A nanobody against a bacterial DUF192 domain-containing protein

Our target is a bacterial DUF192 domain-containing protein: MRRLSAFLFCFLLAGPVAAEPALRQLEVSGHVLNVEVAHTQPARARGLMFRQSLPENSGMLFVFPQAGPHSMWMMNTDIPLSVAFLDERGVVLNIAGMMPRTATAHRSAGSAKYALEMNIGWFTARNIKAGTKVTGLDKVPAAE

Our starting binder is a nanobody: EVQLVESGGGLVQAGGSLRLSCVASGIIISGNTMAWYRQPPGNERDWVATIVKDLIVYADSVKGRFTVSRDNAKNTLYLQMNSLEPEDTATYYCWDNNNKIWGQGTLVTVSS

Structure prediction before any mutation:
């Protein structure tokens, strides 16, 4: 009967600092959503690339360093998405559908500070349109 | 064999209408996220519209002119195209996002 010693490296590891996504709860038209926050250049460049799915009320909030005209792309992104561009106050400027396997740039209709990506149709299903205000942005990390 | 087969393309005058069909075999498309794309001659593929459950989302360039519907009994996705313009000339493709399958495409030519 052989006794087996699993070499256990559980010692590590009583206090590692895991890098968790910066998660924030937002609200729009009475609907709650939870977003990963892309506030650094690498996080914005990566976006939702290589993700296979999002939970129904989950998404990503892009924080731009400067308010201004911005564009979003779907390079290497396999999730059908809708993007809402938001001004500095969190007011929706425009909403566009962004589908996998396209190179189309989707532009803000004005001076955007944020882009909010959700599953395709999320805004439409909730009757969220340009002029609607997203709240909860006051606690979102500033862009880097 | 799993496939999507588009039909209904052809030559039409500007202002006219066409209805495209995408018939699925080997899979059931009811409840799937399905989309229409188009590729204009010499250009990159553009998104046209997506149906997700009972909701339809359109590209701005076709909103108000194109309508997507799905007949679950016939396992068929439709694209009704009205008020066609020369800029709508393209090969139109059906896409099943759940199964990651393209159809073969159907050519639509809109003449002025």
């Amino acid at each position: 009967m052989r006794r087996l010693s699993a070499f256990l490296f559980c010692f590590l590891l009583a206090g590692p600092v895991a890098a968790e996504p910066a998660l924030r709860q937002l609200e729009v038209s009475g609907h709650v959503l939870n977003v990963e926050v892309a506030h650094t250049q690498p996080a914005r460049a990566r976006g939702l690339m290589f993700r296979q799915s999002l939970p129904e009320n989950s998404g990503m909030l892009f924080v731009f360093p400067q308010a201004g005209p911005h564009s979003m792309w779907m390079m290497n992104t396999d999730i059908p998405l809708s993007v809402a561009f938001l001004d500095e106050r969190g007011v929706v400027l425009n909403i566009a559908g962004m589908m996998p396997r396209t190179a189309t740039a989707h532009r803000s209709a004005g001076s955007a500070k944020y882009a909010l990506e959700m599953n395709i149709g999320w805004f439409t299903a909730r009757n969220i349109k340009a002029g609607t205000k997203v709240t909860g942005l006051d606690k979102v990390p500033a862009a880097e | 064999e799993v496939q999507l087969v588009e039909s209904g393309g052809g030559l039409v005058q500007a202002g006219g209408s066409l209805r495209l069909s995408c018939v699925a075999s080997g899979i059931i498309i009811s409840g799937n996220t399905m989309a229409w794309y188009r590729q204009p001659p010499g250009n990159e593929r553009d998104w046209v519209a997506t149906i997700v459950k009972d909701l339809i989302v359109y590209a701005d360039s076709v909103k108000g002119r194109f309508t997507v519907s799905r007949d679950n009994a016939k396992n068929t996705l439709y694209l009704q195209m009205n008020s066609l313009e020369p800029e709508d000339t393209a090969t139109y493709y059906c896409w099943d996002n759940n199964n990651k399958i393209w159809g073969q495409g159907t050519l639509v030519t809109v003449s002025s």

Let's look at the site, numbering each chain sequentially rather than by an antibody scheme. The binder's framework residues Tyr37, Trp47 and Trp102 lie along the target's stretch from Gly97 to Thr102. In CDR2, Thr50 meets target Met99, Val57 meets target Ile120, and Leu55 rests on target Gly121 and the helical Thr124 and Ala125. From CDR3, Asn97 reaches target Pro80.

All the structures and binding changes here are computed, with nothing measured at the bench. Each design mutates the best so far, the incumbent, and is compared with it.

1. Predicted binding with p.Ala35Tyr worsens sharply. The binder's Ala35, in CDR1, only grazes target Met99, and with tyrosine there, no reliable bound arrangement emerges. A light contact need not mean spare room, and the ring is probably too large.

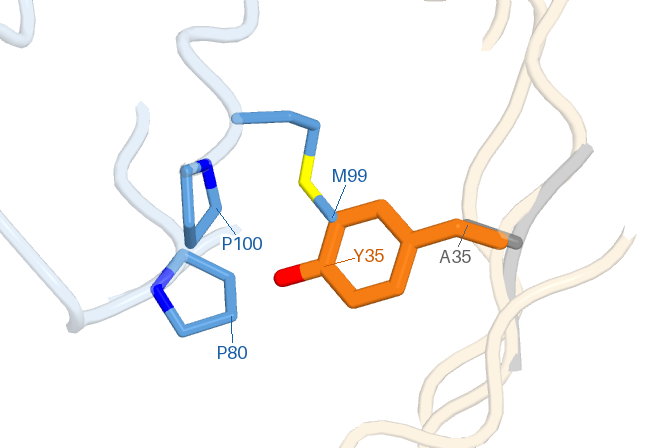
Here is p.Ala35Tyr overlaid on the incumbent's pose near target Pro80, Met99 and Pro100, with the old side chain gray, the new one orange and target residues blue. Here and below, any dashes link polar atoms that lie close in one sampled model; the text counts only contacts that most of the models share.

2. Flagging p.Ala35Ser: the prediction is far looser binding than the incumbent's. Serine adds just a hydroxyl beside target Met99, yet the docking becomes uncertain. Size hardly explains that; perhaps a polar group finds no partner in these greasy surroundings.

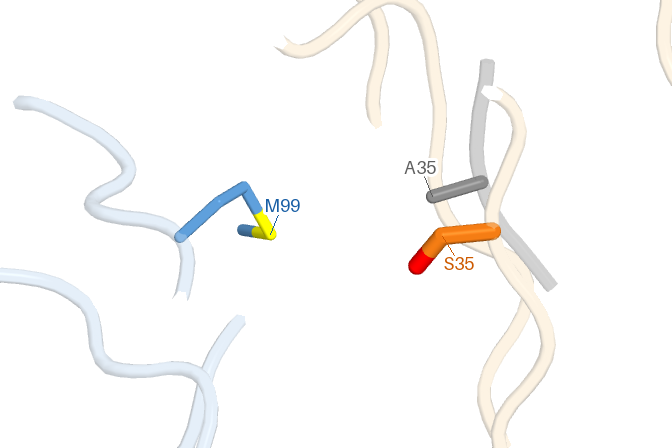
We see p.Ala35Ser beside target Met99.

3. My expectation from the modelling is that p.Val57Pro greatly weakens binding. Valine lies against target Ile120, whereas the proline variant has no dependable placement. Proline removes a backbone NH and restricts the chain, which may distort this part of CDR2.

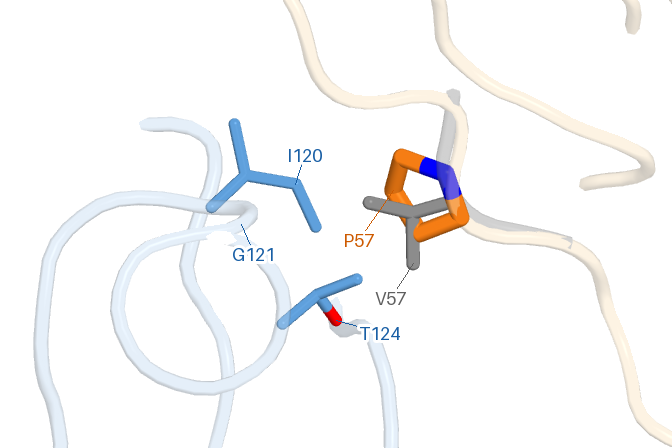
This overlay puts p.Val57Pro on the incumbent's pose near target Ile120, Gly121 and Thr124.

4. With p.Thr33Tyr, the binder's computed affinity for the target falls steeply. Thr33, in CDR1, has no consistent target contact to lose, but tyrosine leaves the complex ill-defined. I suspect the long, rigid ring gets in the way.

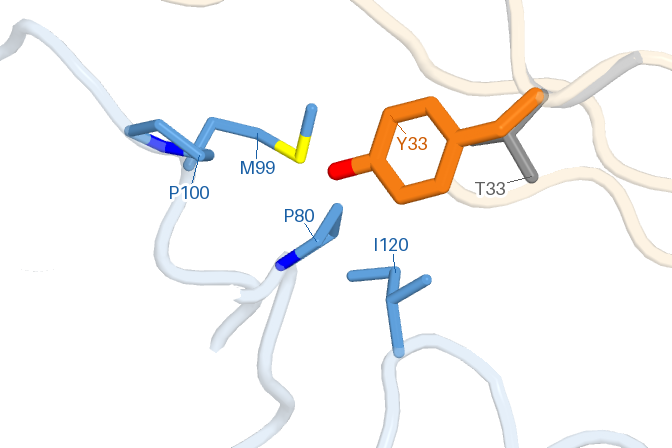
Here p.Thr33Tyr is superimposed on the incumbent's pose among target Pro80, Met99, Pro100 and Ile120.

5. Carrying p.Ala35Met, the binder is predicted to hold the target more weakly than the incumbent does. Alanine's light touch on target Met99 gives way to an uncertain pose. The loss is smaller than with tyrosine or serine, perhaps because methionine is flexible and nonpolar, though still too long.

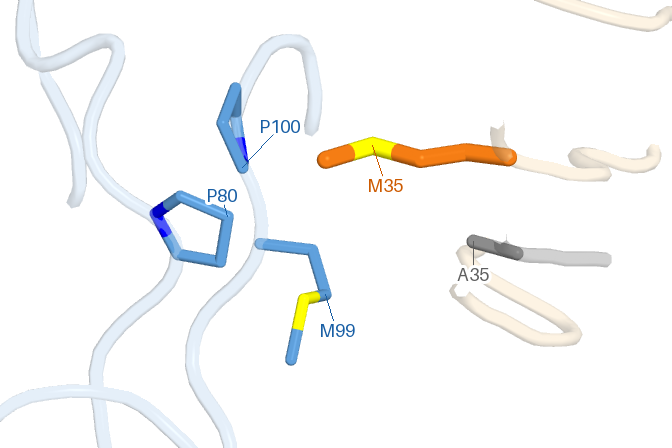
This view shows p.Ala35Met with target Pro80, Met99 and Pro100.

6. The modelled outcome of p.Leu55Trp is a less stable complex. Leucine sits against target Gly121, Thr124 and Ala125, while tryptophan yields no convincing docking. These small target residues may offer too shallow a surface for an indole.

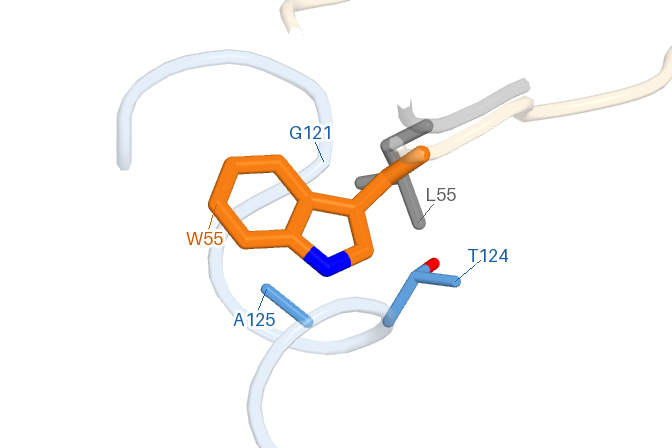
We see p.Leu55Trp facing target Gly121, Thr124 and Ala125.

7. Computed binding with p.Leu55Asn deteriorates badly. Leucine's packing on target Gly121, Thr124 and Ala125 is replaced by no trustworthy arrangement. Asparagine is close in size, so I suspect the cost of burying its polar amide.

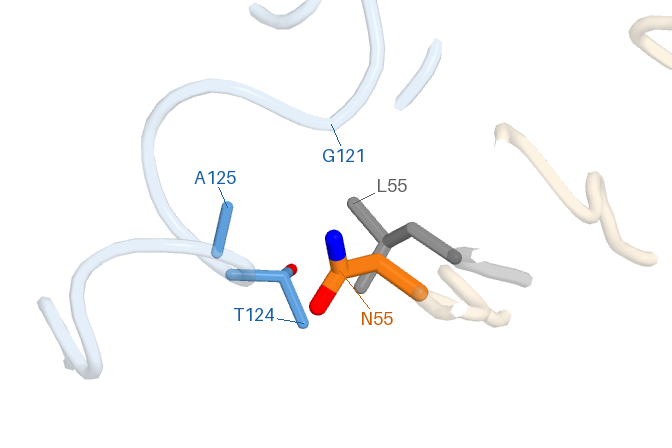
Here is p.Leu55Asn near target Gly121, Thr124 and Ala125.

8. Flagging p.Leu55Ala: probably tighter than the incumbent, by prediction. Alanine keeps leucine's contacts with target Gly121, Thr124 and Ala125, although the binder's Trp102 loses its contact with target Arg101. A methyl group apparently suffices, and may let CDR2 settle more comfortably against the helix. We carry this mutation forward.

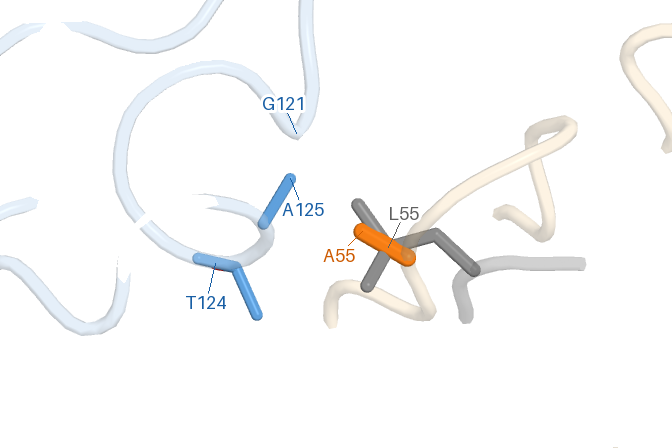
This close-up shows p.Leu55Ala with target Gly121, Thr124 and Ala125.

9. I expect p.Thr50Pro to weaken binding severely. In the incumbent, Thr50 of CDR2 packs against both Met99 and Ile120 of the target; with proline, the binder cannot be placed with confidence. The constrained backbone plausibly disturbs the strand supporting those contacts.

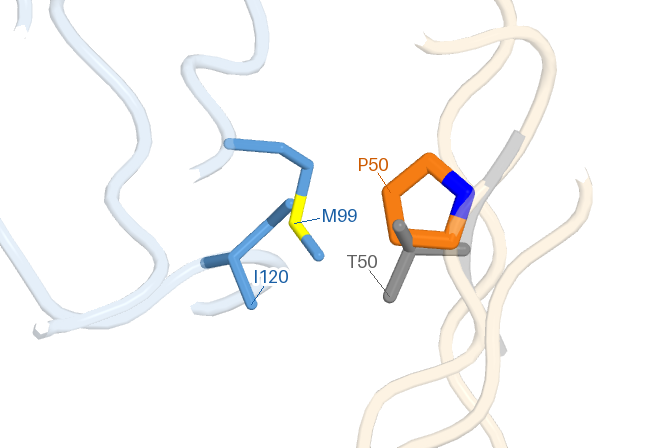
Here p.Thr50Pro is laid onto the incumbent's pose beside target Met99 and Ile120.

10. With p.Asn97Trp, predicted affinity rises. Like asparagine, tryptophan at this CDR3 position packs on target Pro80, and it adds a hydrogen bond to the backbone of target Asp78. Elsewhere, binder Trp95 now meets target Pro100, and binder Trp102 regains target Arg101. An indole offers a flat face for proline and an NH donor, which probably explains the fit. This design becomes the incumbent.

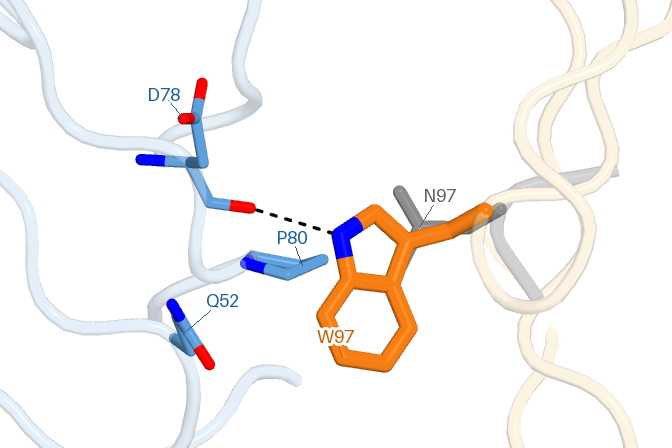
We see p.Asn97Trp with target Gln52, Asp78 and Pro80.

11. Carrying p.Val57Tyr, the binder forms a far weaker modelled interaction than the incumbent's. Valine's contact with target Ile120 gives way to an unsettled docking. The space there seems to suit a compact side chain better than an aromatic ring.

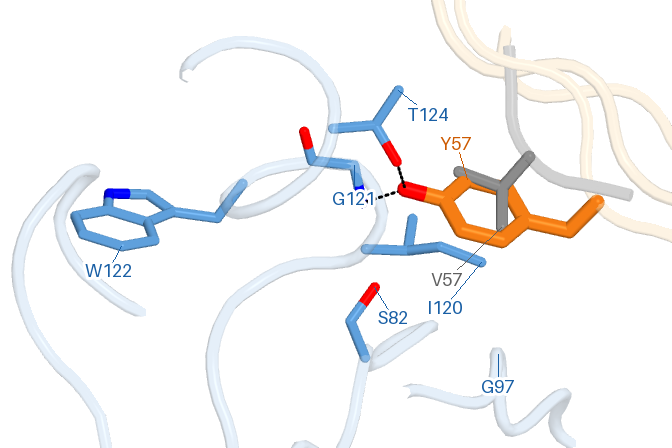
This overlay places p.Val57Tyr on the incumbent's pose near target Gly97, Ile120, Trp122 and Thr124.

12. The computed outcome of p.Ala55Leu is a destabilized complex. Both residues meet target Gly121, Thr124 and Ala125, so the contacts alone don't explain it. Still, this reversal shows that the predicted preference for alanine persists with the binder's Trp97 in place.

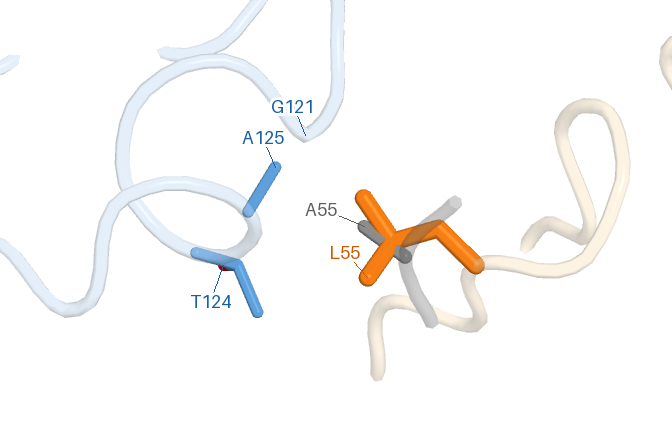
Here is p.Ala55Leu against target Gly121, Thr124 and Ala125.

13. Predicted binding with p.Ala35Gly worsens. The faint contact with target Met99 goes, and so does the packing of binder Thr50 on target Met99 and binder Trp95 on target Pro100. I infer that alanine's methyl helps position its neighbours.

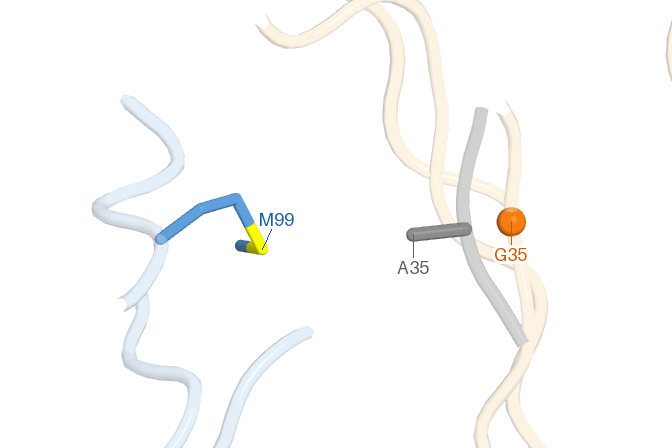
This view shows p.Ala35Gly near target Met99.

14. Flagging p.Ala55Ser: likely looser than the incumbent in the model. Where alanine sits snugly on target Gly121, Thr124 and Ala125, serine only brushes them. Binder Val52 picks up target Ile120, evidently without compensating. Being small seems insufficient here; the side chain probably needs to be nonpolar too.

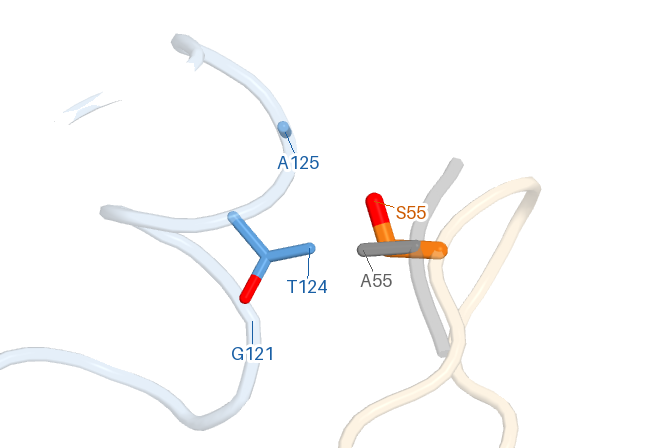
We see p.Ala55Ser opposite target Gly121, Thr124 and Ala125.

15. My reading of the prediction is that p.Thr33Asn weakens binding drastically. In the current incumbent, Thr33 lightly touches target Pro80 and Ile120, and asparagine leaves no credible pose. Trading a branched side chain for an amide may be costly between such nonpolar partners.

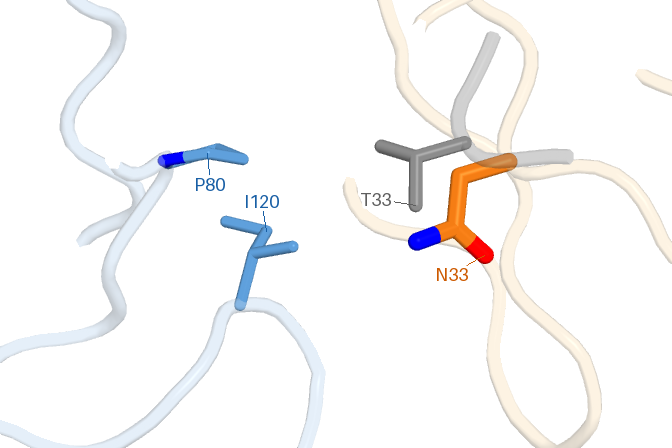
Here is p.Thr33Asn with target Pro80 and Ile120.

16. With p.Thr50Arg, modelled affinity plunges. Threonine fits against target Met99 and Ile120, but the arginine variant finds no assured placement. A long, charged side chain presumably has neither room nor a counter-charge there.

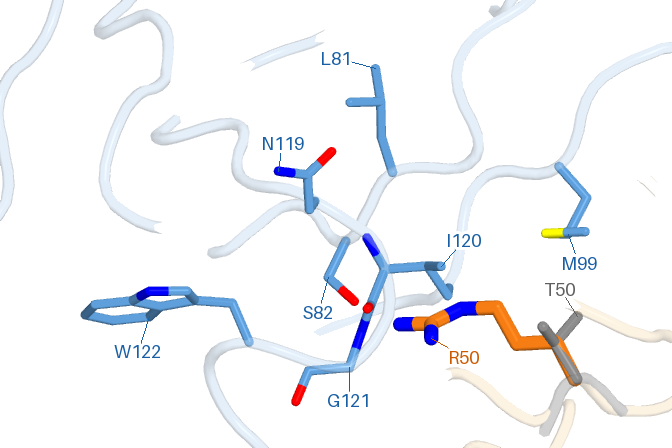
This overlay sets p.Thr50Arg on the incumbent's pose among target Ser82, Met99, Ile120 and Trp122.

17. Carrying p.Val57Thr, the binder is expected to grip the target far less well than the incumbent does. Threonine nearly copies valine's shape, yet the packing on target Ile120 gives way to a doubtful pose. Swapping a methyl for a hydroxyl suggests that this contact needs nonpolar character as well as shape.

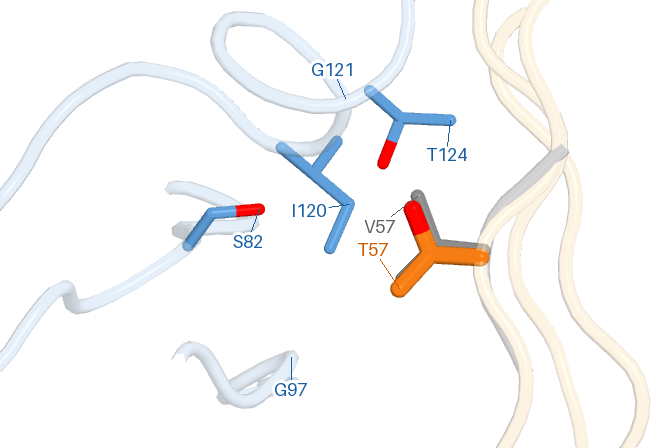
Here p.Val57Thr is superimposed on the incumbent's pose near target Gly97, Ile120 and Thr124.

18. The predicted outcome of p.Thr33Ile is a more stable complex. Threonine's glancing touch on target Pro80 and Ile120 becomes full packing, and binder Trp95 gains target Arg101. Isoleucine keeps the branching, drops the hydroxyl and reaches a little farther, which seems to fill the gap without tyrosine's bulk. We keep this mutation.

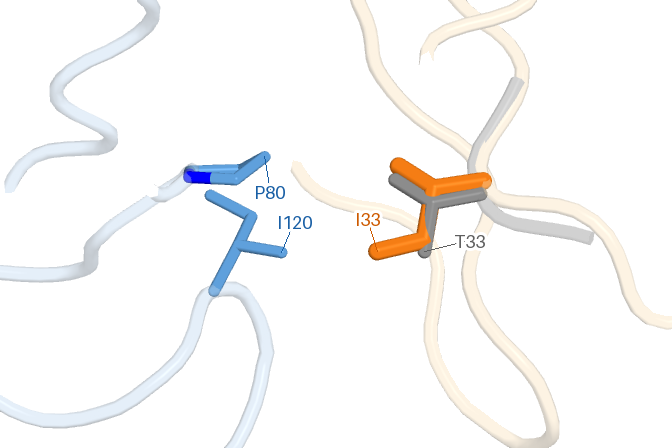
We see p.Thr33Ile with target Pro80 and Ile120.

The best design overall carries p.Thr33Ile/p.Leu55Ala/p.Asn97Trp, with a confidently modelled interface and far better predicted binding than the start: EVQLVESGGGLVQAGGSLRLSCVASGIIISGNIMAWYRQPPGNERDWVATIVKDAIVYADSVKGRFTVSRDNAKNTLYLQMNSLEPEDTATYYCWDWNNKIWGQGTLVTVSS

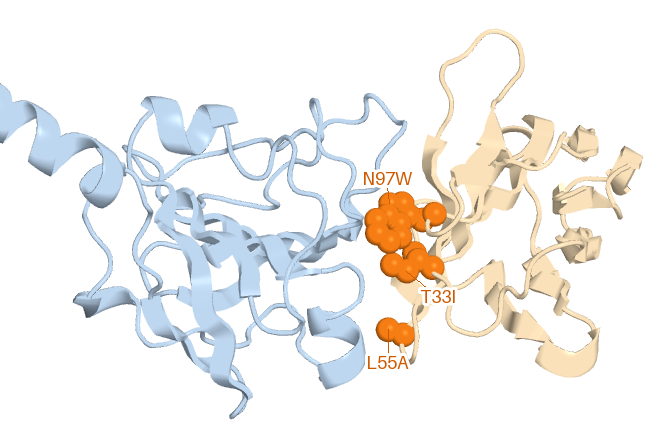
The whole final complex has the target in pale blue, the binder in pale orange and the side chains that differ from the start as orange spheres.

So what does this target want? The predictions favor a closely fitted, largely nonpolar surface over its Pro80, Met99 and Ile120. On the binder, that means isoleucine at 33, threonine at 50 and valine at 57, with alanine at 35 beside target Met99 and at 55 against the helix. At binder position 97 they favor tryptophan, which covers target Pro80 and hydrogen-bonds to the backbone of target Asp78.

Other binder residues complete the modelled interface, though no mutation tests them. Tyr37 and Arg45 hydrogen-bond to the backbone of target Pro100 and Arg101, respectively. Trp47, Trp95 and Trp102 line the target's stretch from Gly97 to Arg101, Val52 adds to the packing on target Ile120, and Lys100 forms a salt bridge with target Asp78.

On the binder, the predictions argue against large rings at 33, 35, 55 and 57, proline at 50 or 57, and arginine at 50. They also disfavor asparagine at 33 or 55, an added hydroxyl at 35, 55 or 57, and either lengthening or removing the side chain at 35.